Side-chain edits in a minibinder against a Bacillus helix-turn-helix protein

The target is a helix-turn-helix domain-containing protein from Bacillus.

Target sequence: MSKRDEASLLQWISTIKRDHTIFIPTIHEECGLQTIGTPLDLYEYTKVDGFKPDYIHLYMVISKMYNEKYGCSVGKLDEIADKSGKSLRSIQRDIIVLEKVGLIHYTKSVDNKNYYICITPKSADQVRTMKDILI

Starting binder sequence: MEYLFVFTKSFKTKDGKIYYESHLSMKKKNKKPEKISVFVFMKDGKPELDEDLKLSDDKNLQKFLIAAIKFAVSEHIRRKKQ

The predicted pose of the binder on its target:
Amino acid sequence: MSKRDEASLLQWISTIKRDHTIFIPTIHEECGLQTIGTPLDLYEYTKVDGFKPDYIHLYMVISKMYNEKYGCSVGKLDEIADKSGKSLRSIQRDIIVLEKVGLIHYTKSVDNKNYYICITPKSADQVRTMKDILI
Amino acid sequence: MEYLFVFTKSFKTKDGKIYYESHLSMKKKNKKPEKISVFVFMKDGKPELDEDLKLSDDKNLQKFLIAAIKFAVSEHIRRKKQ
Repeated sequence: MSKRDEASLLQWISTIKRDHTIFIPTIHEECGLQTIGTPLDLYEYTKVDGFKPDYIHLYMVISKMYNEKYGCSVGKLDEIADKSGKSLRSIQRDIIVLEKVGLIHYTKSVDNKNYYICITPKSADQVRTMKDILI
Repeated sequence: MEYLFVFTKSFKTKDGKIYYESHLSMKKKNKKPEKISVFVFMKDGKPELDEDLKLSDDKNLQKFLIAAIKFAVSEHIRRKKQ
């Protein structure tokens, strides 16, 4: 990645983090078992017309791809499709939905990787204002 | 932030098939965790739940729980392969 591309990526990340609280998953351990908690506020998004459970799954997959070097999630679409158990084309469409409801922001760099920032789910009141955003 | 936690165990039947048991824990501020156990099986390499399973009368909560369970089982499997 060129220095100009890196500078553009860092500026994009800085802009998003200024305006939003980002979600970074952490490993929770209890009684020798590990898991990553799913934010309960994602439940409210199931009330948005046209919102599918697959979008919650995808949000969690992308959030798990967080890379501390970049300060965001990074990965190729085929990796995301594999982790999601869905076709590449389906993932491309689902990513657009996640961006429309404000759960992710994404960008593409010249190195042919996609970069994502997962946004902390909005409150129930805020999500209700988006009831028809997908239809 | 409040979370649904889904802890997953694997077990093997006599015929060598692997199944998963997921234990759901919802932690809300100032409330005791609610715990539910669900069995998950693999179909075409993907975690699936019994189509007749009712986790909630709330259709939206059911959708949320199923998505979270499938993610947690998939991540459990990935961790075991590494």

All structures and effects on binding described here are computed, and none has been tested experimentally.

Lys28Trp and Arg79Tyr, when placed in the starting binder, favorably shift predicted binding. The binder's Lys28 lies against the target's Leu40, and the broader tryptophan reaches the target's Tyr43 as well. On the binder's helix, Tyr79 gives up the arginine's hydrogen bond to the backbone of target Gln34 and only grazes that residue. Added nonpolar contact plausibly outweighs the lost bond, although the edits are not separated. This mutant becomes the parent sequence, the best design so far, on which edits are made until another surpasses it.

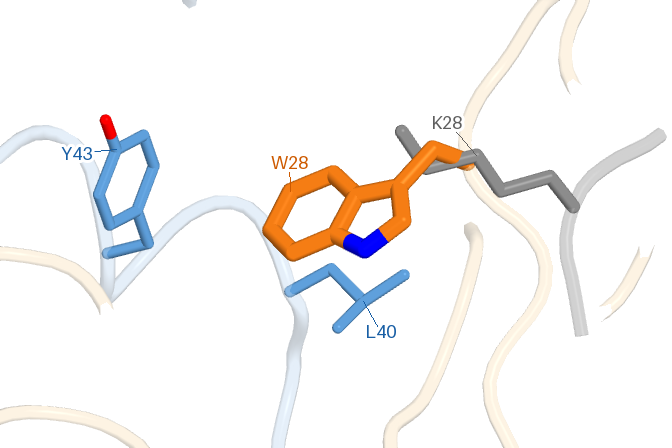
Lys28Trp beside target Leu40 and Tyr43, with the old side chain gray, the new one orange and target residues blue. Only one of the repeated predictions is pictured each time, with dashes for its possible hydrogen bonds; a bond that most other predictions lack is treated as absent in the text.

The predicted consequence of Leu4Met with Val6Thr is greatly weakened binding. Both sit in the binder's first strand, which runs along a target strand. Met4 keeps the backbone pairing with target Thr38 and adds contact with Leu40, while the backbone bond at position 6 moves from target Thr35 to Ile36. These contacts do not explain so large a loss.

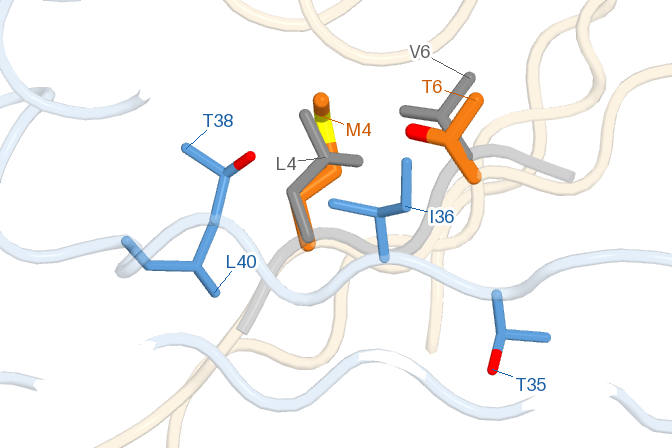
Leu4Met and Val6Thr with target Thr35, Ile36, Thr38 and Leu40.

For the mutant carrying Leu4Asn and Phe5Tyr, we would expect binding far weaker than the parent sequence's. Originally, Leu4 pairs with the backbone of target Thr38, and Phe5 rests on the target's His28, Thr35 and Gly37. The mutant has no reliable modeled placement. Asparagine is a poor strand former and may undermine the pairing, but the added hydroxyl could also contribute.

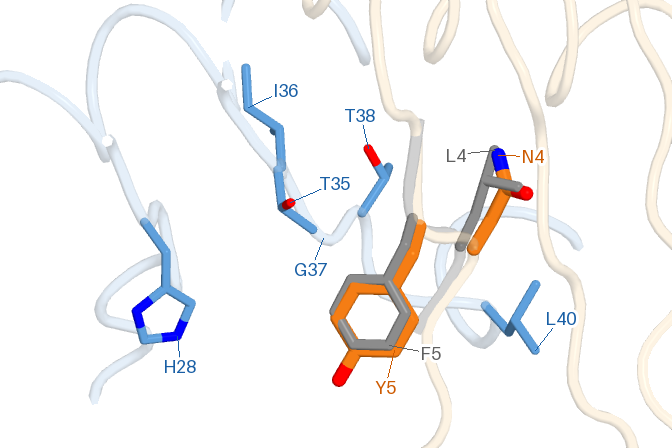
Leu4Asn and Phe5Tyr near target His28, Thr35, Gly37 and Thr38.

Predicted binding after Glu2Tyr and Tyr3Trp is worse than that of the parent sequence. Tyr2 retains the backbone pairing with target Leu40 and adds a backbone hydrogen bond to Asp41. Trp3 extends the tyrosine's contacts with target Phe23, Gly37 and Pro39 to Thr26 and Thr38. Farther along, the binder's Phe5 and Phe7 lose target His28 and Glu30, respectively, so the bulkier rings may be accommodated at the expense of the rest of the strand.

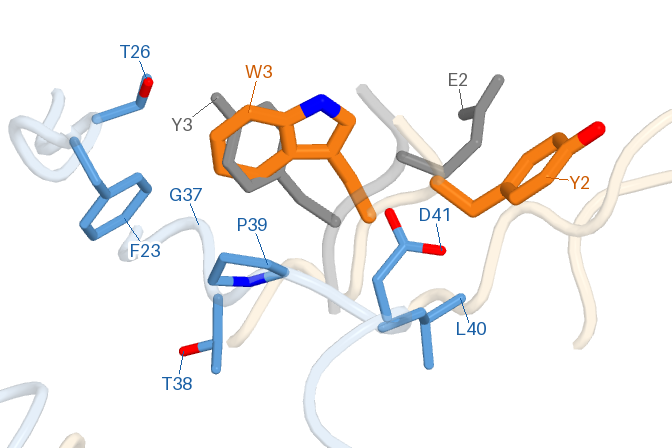
Glu2Tyr and Tyr3Trp with target Phe23, Thr26, Pro39, Leu40 and Asp41.

Together, Phe71Arg and Ser74Asn sharply lower predicted affinity. On the binder's helix, Phe71 covers the target's His57, Met60 and Val61. Arginine keeps His57 and bonds to the backbone of target Pro53, but leaves the two nonpolar residues. Asn74 lacks even the serine's faint contact with His57, and the binder shifts position. Uncovering a hydrophobic patch is a likely cost.

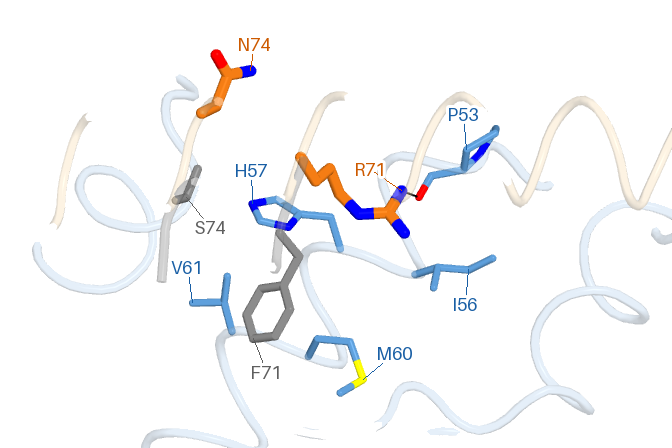
Phe71Arg and Ser74Asn near target Pro53, His57, Met60 and Val61.

Phe71Trp alone, placed in the parent sequence, shifts predicted binding very unfavorably. The phenylalanine's fit against target His57, Met60 and Val61 gives way to an uncertain complex. Since tryptophan is also aromatic, the site probably selects for size and shape as well as nonpolar character.

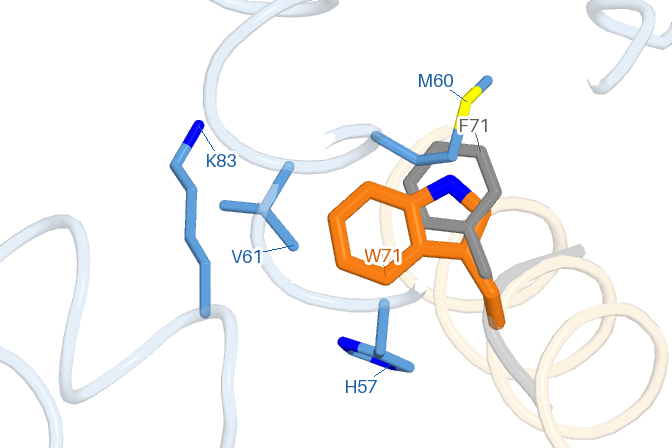
Phe71Trp, overlaid on the parent's pose, with target His57, Met60 and Val61.

The expected consequence of Phe64Asn with Ala67Val is much weaker binding. The binder's Phe64 sits among target Thr38, Leu40, Leu42, Tyr43 and Ile56, and Ala67, a helical turn away, meets Pro53 and Ile56. No dependable arrangement emerges for the mutant. A small polar amide would fill the first site poorly, and branched valine might crowd the second.

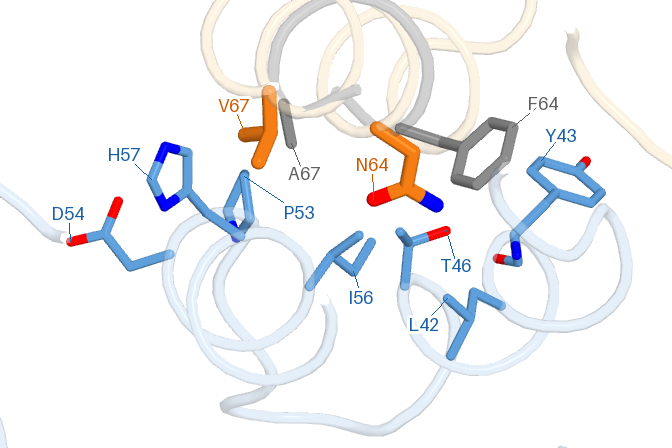
Phe64Asn and Ala67Val, overlaid on the parent's pose, with target Leu42, Tyr43, Pro53 and Ile56.

With Phe7Ile and Asn60Val, we would expect binding far below the parent sequence's. The binder's Phe7 spans target His28, Glu30, Leu33, Gln34 and Thr35, while Asn60, early in the helix, touches target Thr46. The mutant cannot be positioned with confidence. Isoleucine may lack the ring's reach, or valine may unsettle the helix.

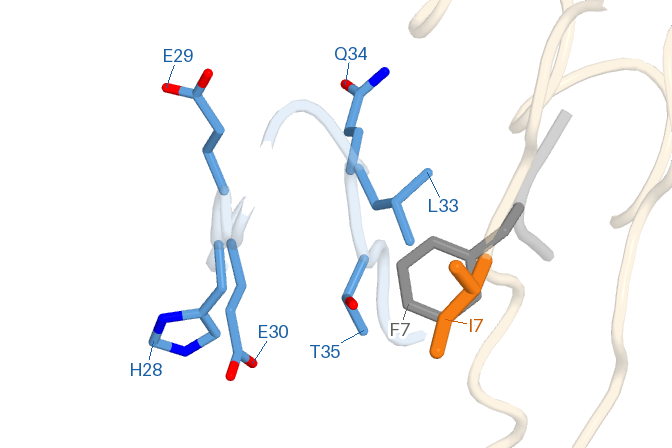
Phe7Ile with target His28, Glu30, Leu33, Gln34 and Thr35.

Modeled binding after Phe5Thr and Leu61Trp is worse than that of the parent sequence. Thr5 keeps target His28 and Thr35 but no longer reaches Gly37. Trp61 adds target Leu40 to the leucine's contact with Tyr43, yet the binder's Met26 loses Leu40 and its Phe64 loses target Ile56. The large ring may displace neighbors that already cover this surface.

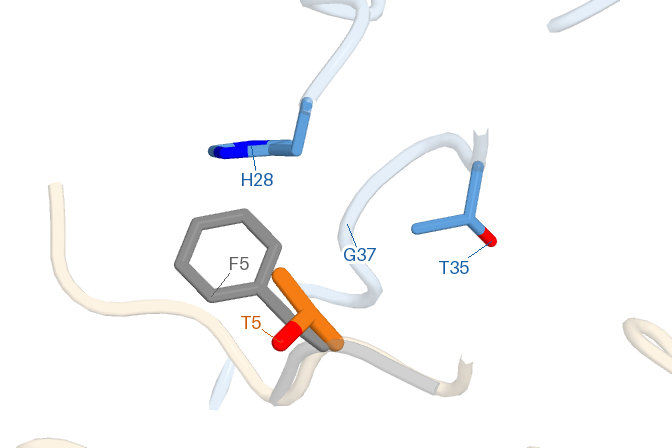
Phe5Thr with target His28, Thr35 and Gly37.

Glu2Ile and Ala67Phe together lower computed affinity steeply. In the parent sequence, Glu2 pairs with the backbone of target Leu40, and Ala67 lies close against target Pro53 and Ile56. The mutant's binding mode is unresolved. A ring may not fit where a methyl group suffices, though Ile2 could share the responsibility.

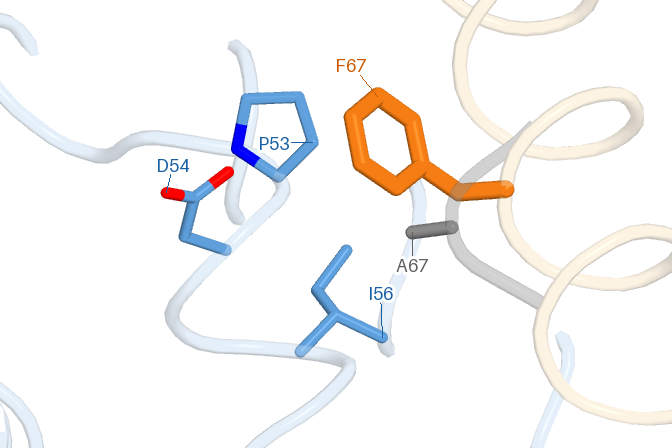
Ala67Phe with target Pro53, Asp54 and Ile56.

Lys9Arg and Leu61Glu, introduced into the parent sequence, move predicted binding far in the unfavorable direction. Arg9 does not maintain the lysine's contact with target Leu33, and Glu61 only brushes the target's Tyr43, against which leucine packs. The binder's Phe64 also loses target Ile56. A carboxylate seems ill suited to this largely nonpolar surface.

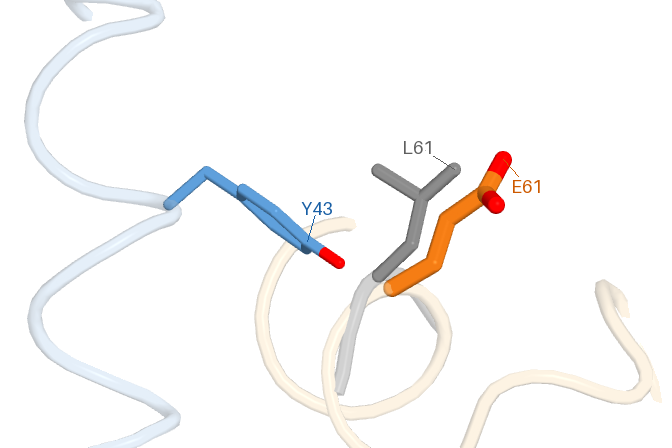
Leu61Glu beside target Tyr43.

The predicted consequence of Ser74Glu is strengthened binding. Serine scarcely reaches the target's His57, whereas the longer glutamate lies against it and forms a hydrogen bond, the likely source of the gain. The binder's Glu75 and Tyr79 also pick up target Ile36 and Glu29, respectively, although Phe5 and Phe7 each shed some contact. This mutant becomes the parent sequence.

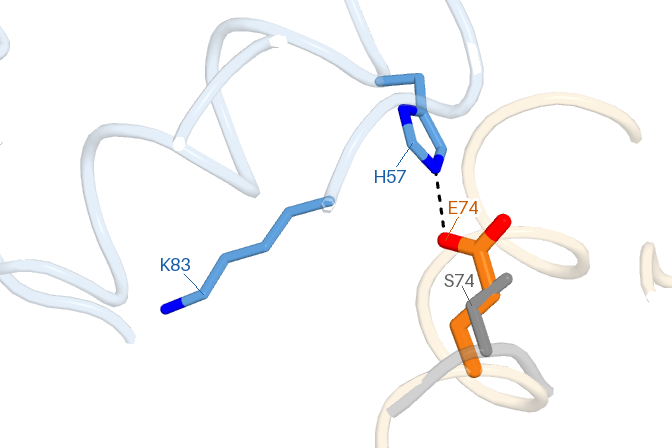
Ser74Glu with target His57 and Lys83.

For the Trp28Asp and Asn60Glu mutant, we would expect much weaker binding than the parent sequence's. Glu60 broadens its contact from target Thr46 to Tyr43 and Lys47, but Asp28 has no lasting contact where tryptophan covers target Leu40 and Tyr43. The loss fits the idea that a large nonpolar surface helps at binder position 28.

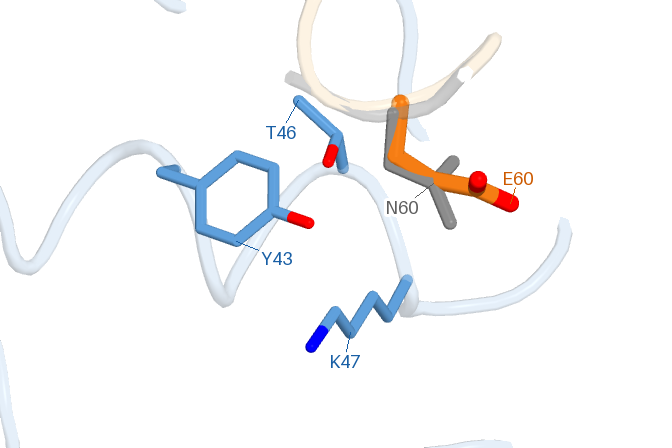
Asn60Glu with target Tyr43, Thr46 and Lys47.

Predicted binding after Lys70Arg and Phe71Arg is worse than that of the parent sequence. Arg70 loses the lysine's marginal contact with target His57. Arg71 forms a salt bridge with target Asp54 and touches His57, but abandons Ile36, Met60 and Val61. The new charge pair apparently does not repay the lost hydrophobic packing.

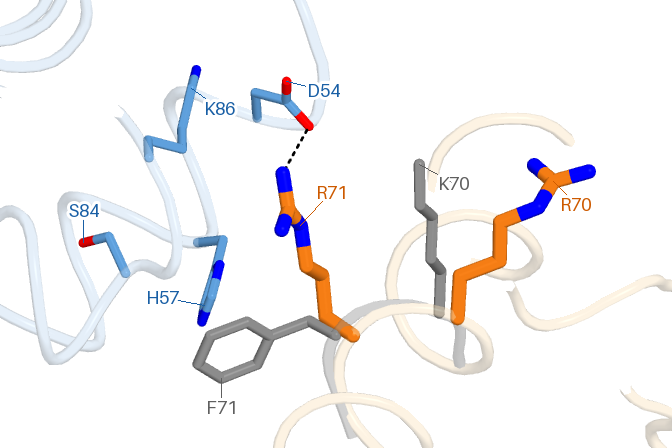
Lys70Arg and Phe71Arg near target Asp54 and His57, with the parent overlaid on the mutant's pose.

Leu4His with Glu75Asp greatly lowers expected affinity. His4 trades the backbone pairing with target Thr38 for contact with His28 and a hydrogen bond to Thr35, and the binder's Glu2 loses its pairing with target Leu40, suggesting that the strand has slipped. Asp75 keeps the salt bridge to target Lys64 but lacks the longer glutamate's packing against that residue and Ile36.

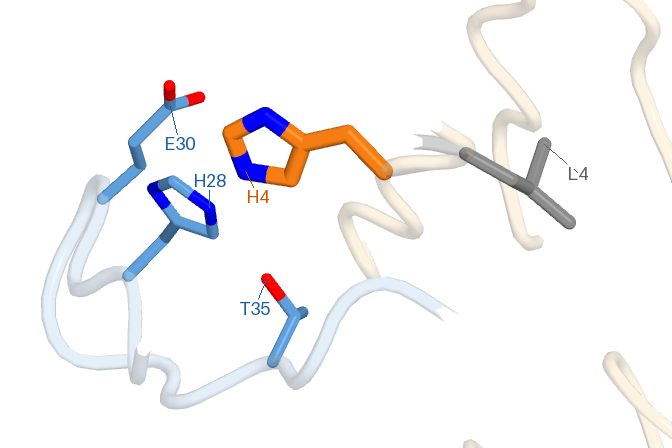
Leu4His near target His28, Glu30 and Thr35, with the parent overlaid on the mutant's pose.

Phe64Arg, placed alone in the parent sequence, shifts modeled binding very unfavorably. The ring's contacts with target Thr38, Leu40, Leu42, Tyr43 and Ile56 are replaced by no convincing arrangement. Burying a charge among these residues would be costly, and the earlier asparagine mutant is consistent with a need for nonpolar bulk.

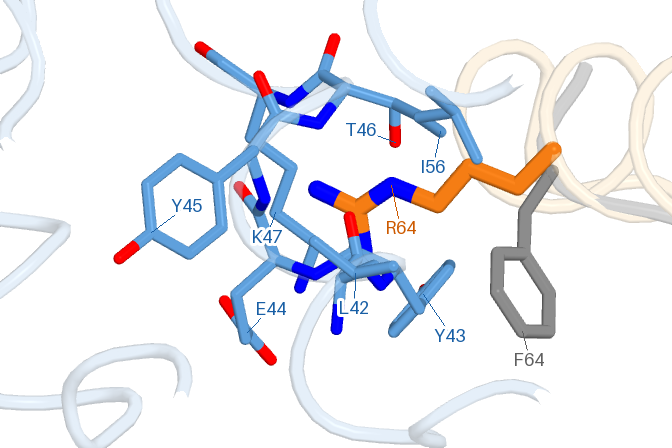
Phe64Arg, overlaid on the parent's pose, with target Leu42, Tyr43, Thr46 and Ile56.

The computed consequence of Glu2Asn with Phe5Glu is strengthened binding. Asn2 preserves the pairing with target Leu40 and hydrogen-bonds to target Asp41 through both backbone and side chain. A neutral amide plausibly suits this acidic neighbor better than glutamate does. Glu5 keeps target Thr35 but loses Gly37, while the binder's Tyr3 gains a bond to the backbone of target Thr26. Neither edit can be credited alone, and both pass into the parent sequence.

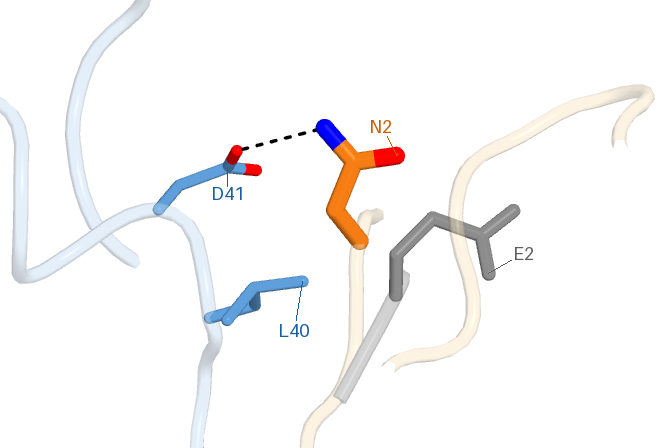
Glu2Asn with target Leu40 and Asp41.

For the mutant with Tyr3Glu and Phe71Glu, we would expect binding far weaker than the parent sequence's. Glu3 bonds to target His28 but forfeits the tyrosine's bonds to Thr26 and its packing against Phe23 and Thr38. Glu71 bonds to target His57 while leaving Ile36, Met60, Val61 and Lys64. The new hydrogen bonds appear to be poor compensation for the aromatic packing.

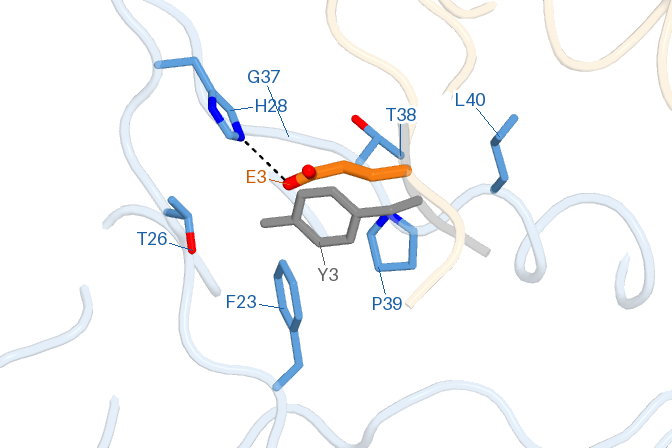
Tyr3Glu near target Phe23, Thr26, His28 and Gly37.

The best design overall carries Glu2Asn, Phe5Glu, Lys28Trp, Ser74Glu and Arg79Tyr. It has a confidently modeled interface and is predicted to bind far better than the starting binder.

Final binder sequence: MNYLEVFTKSFKTKDGKIYYESHLSMKWKNKKPEKISVFVFMKDGKPELDEDLKLSDDKNLQKFLIAAIKFAVEEHIRYKKQ

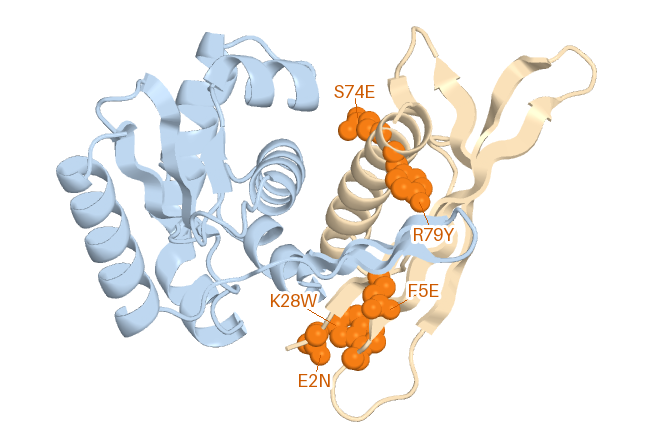
The final complex, with the target pale blue, the binder pale orange and side chains that differ from the start as orange spheres.

The predictions favor a binder that pairs a strand with this target and covers the adjoining nonpolar surface with a helix. Binder positions 2, 4 and 6 supply backbone bonds to target Leu40, Thr38 and Ile36. The preferred strand retains Tyr3, Leu4, Val6 and Phe7, although these were changed only alongside other edits, and position 5 can do without a ring. On the helix, the clearest preferences are for phenylalanine at 64, against target Leu40, Leu42, Tyr43 and Ile56, and at 71, against target Ile36, Met60 and Val61. Paired edits also suggest keeping a small residue at 67, leucine at 61 and tryptophan at 28.

Polar side chains are favored around this core, with Glu74 reaching target His57, Glu75 meeting target Lys64 and, less certainly, Asn2 beside target Asp41. The predictions argue against charge at binder positions 64 and 71, extra bulk at 67 and 71, and trading nonpolar packing or strand pairing for a new polar contact.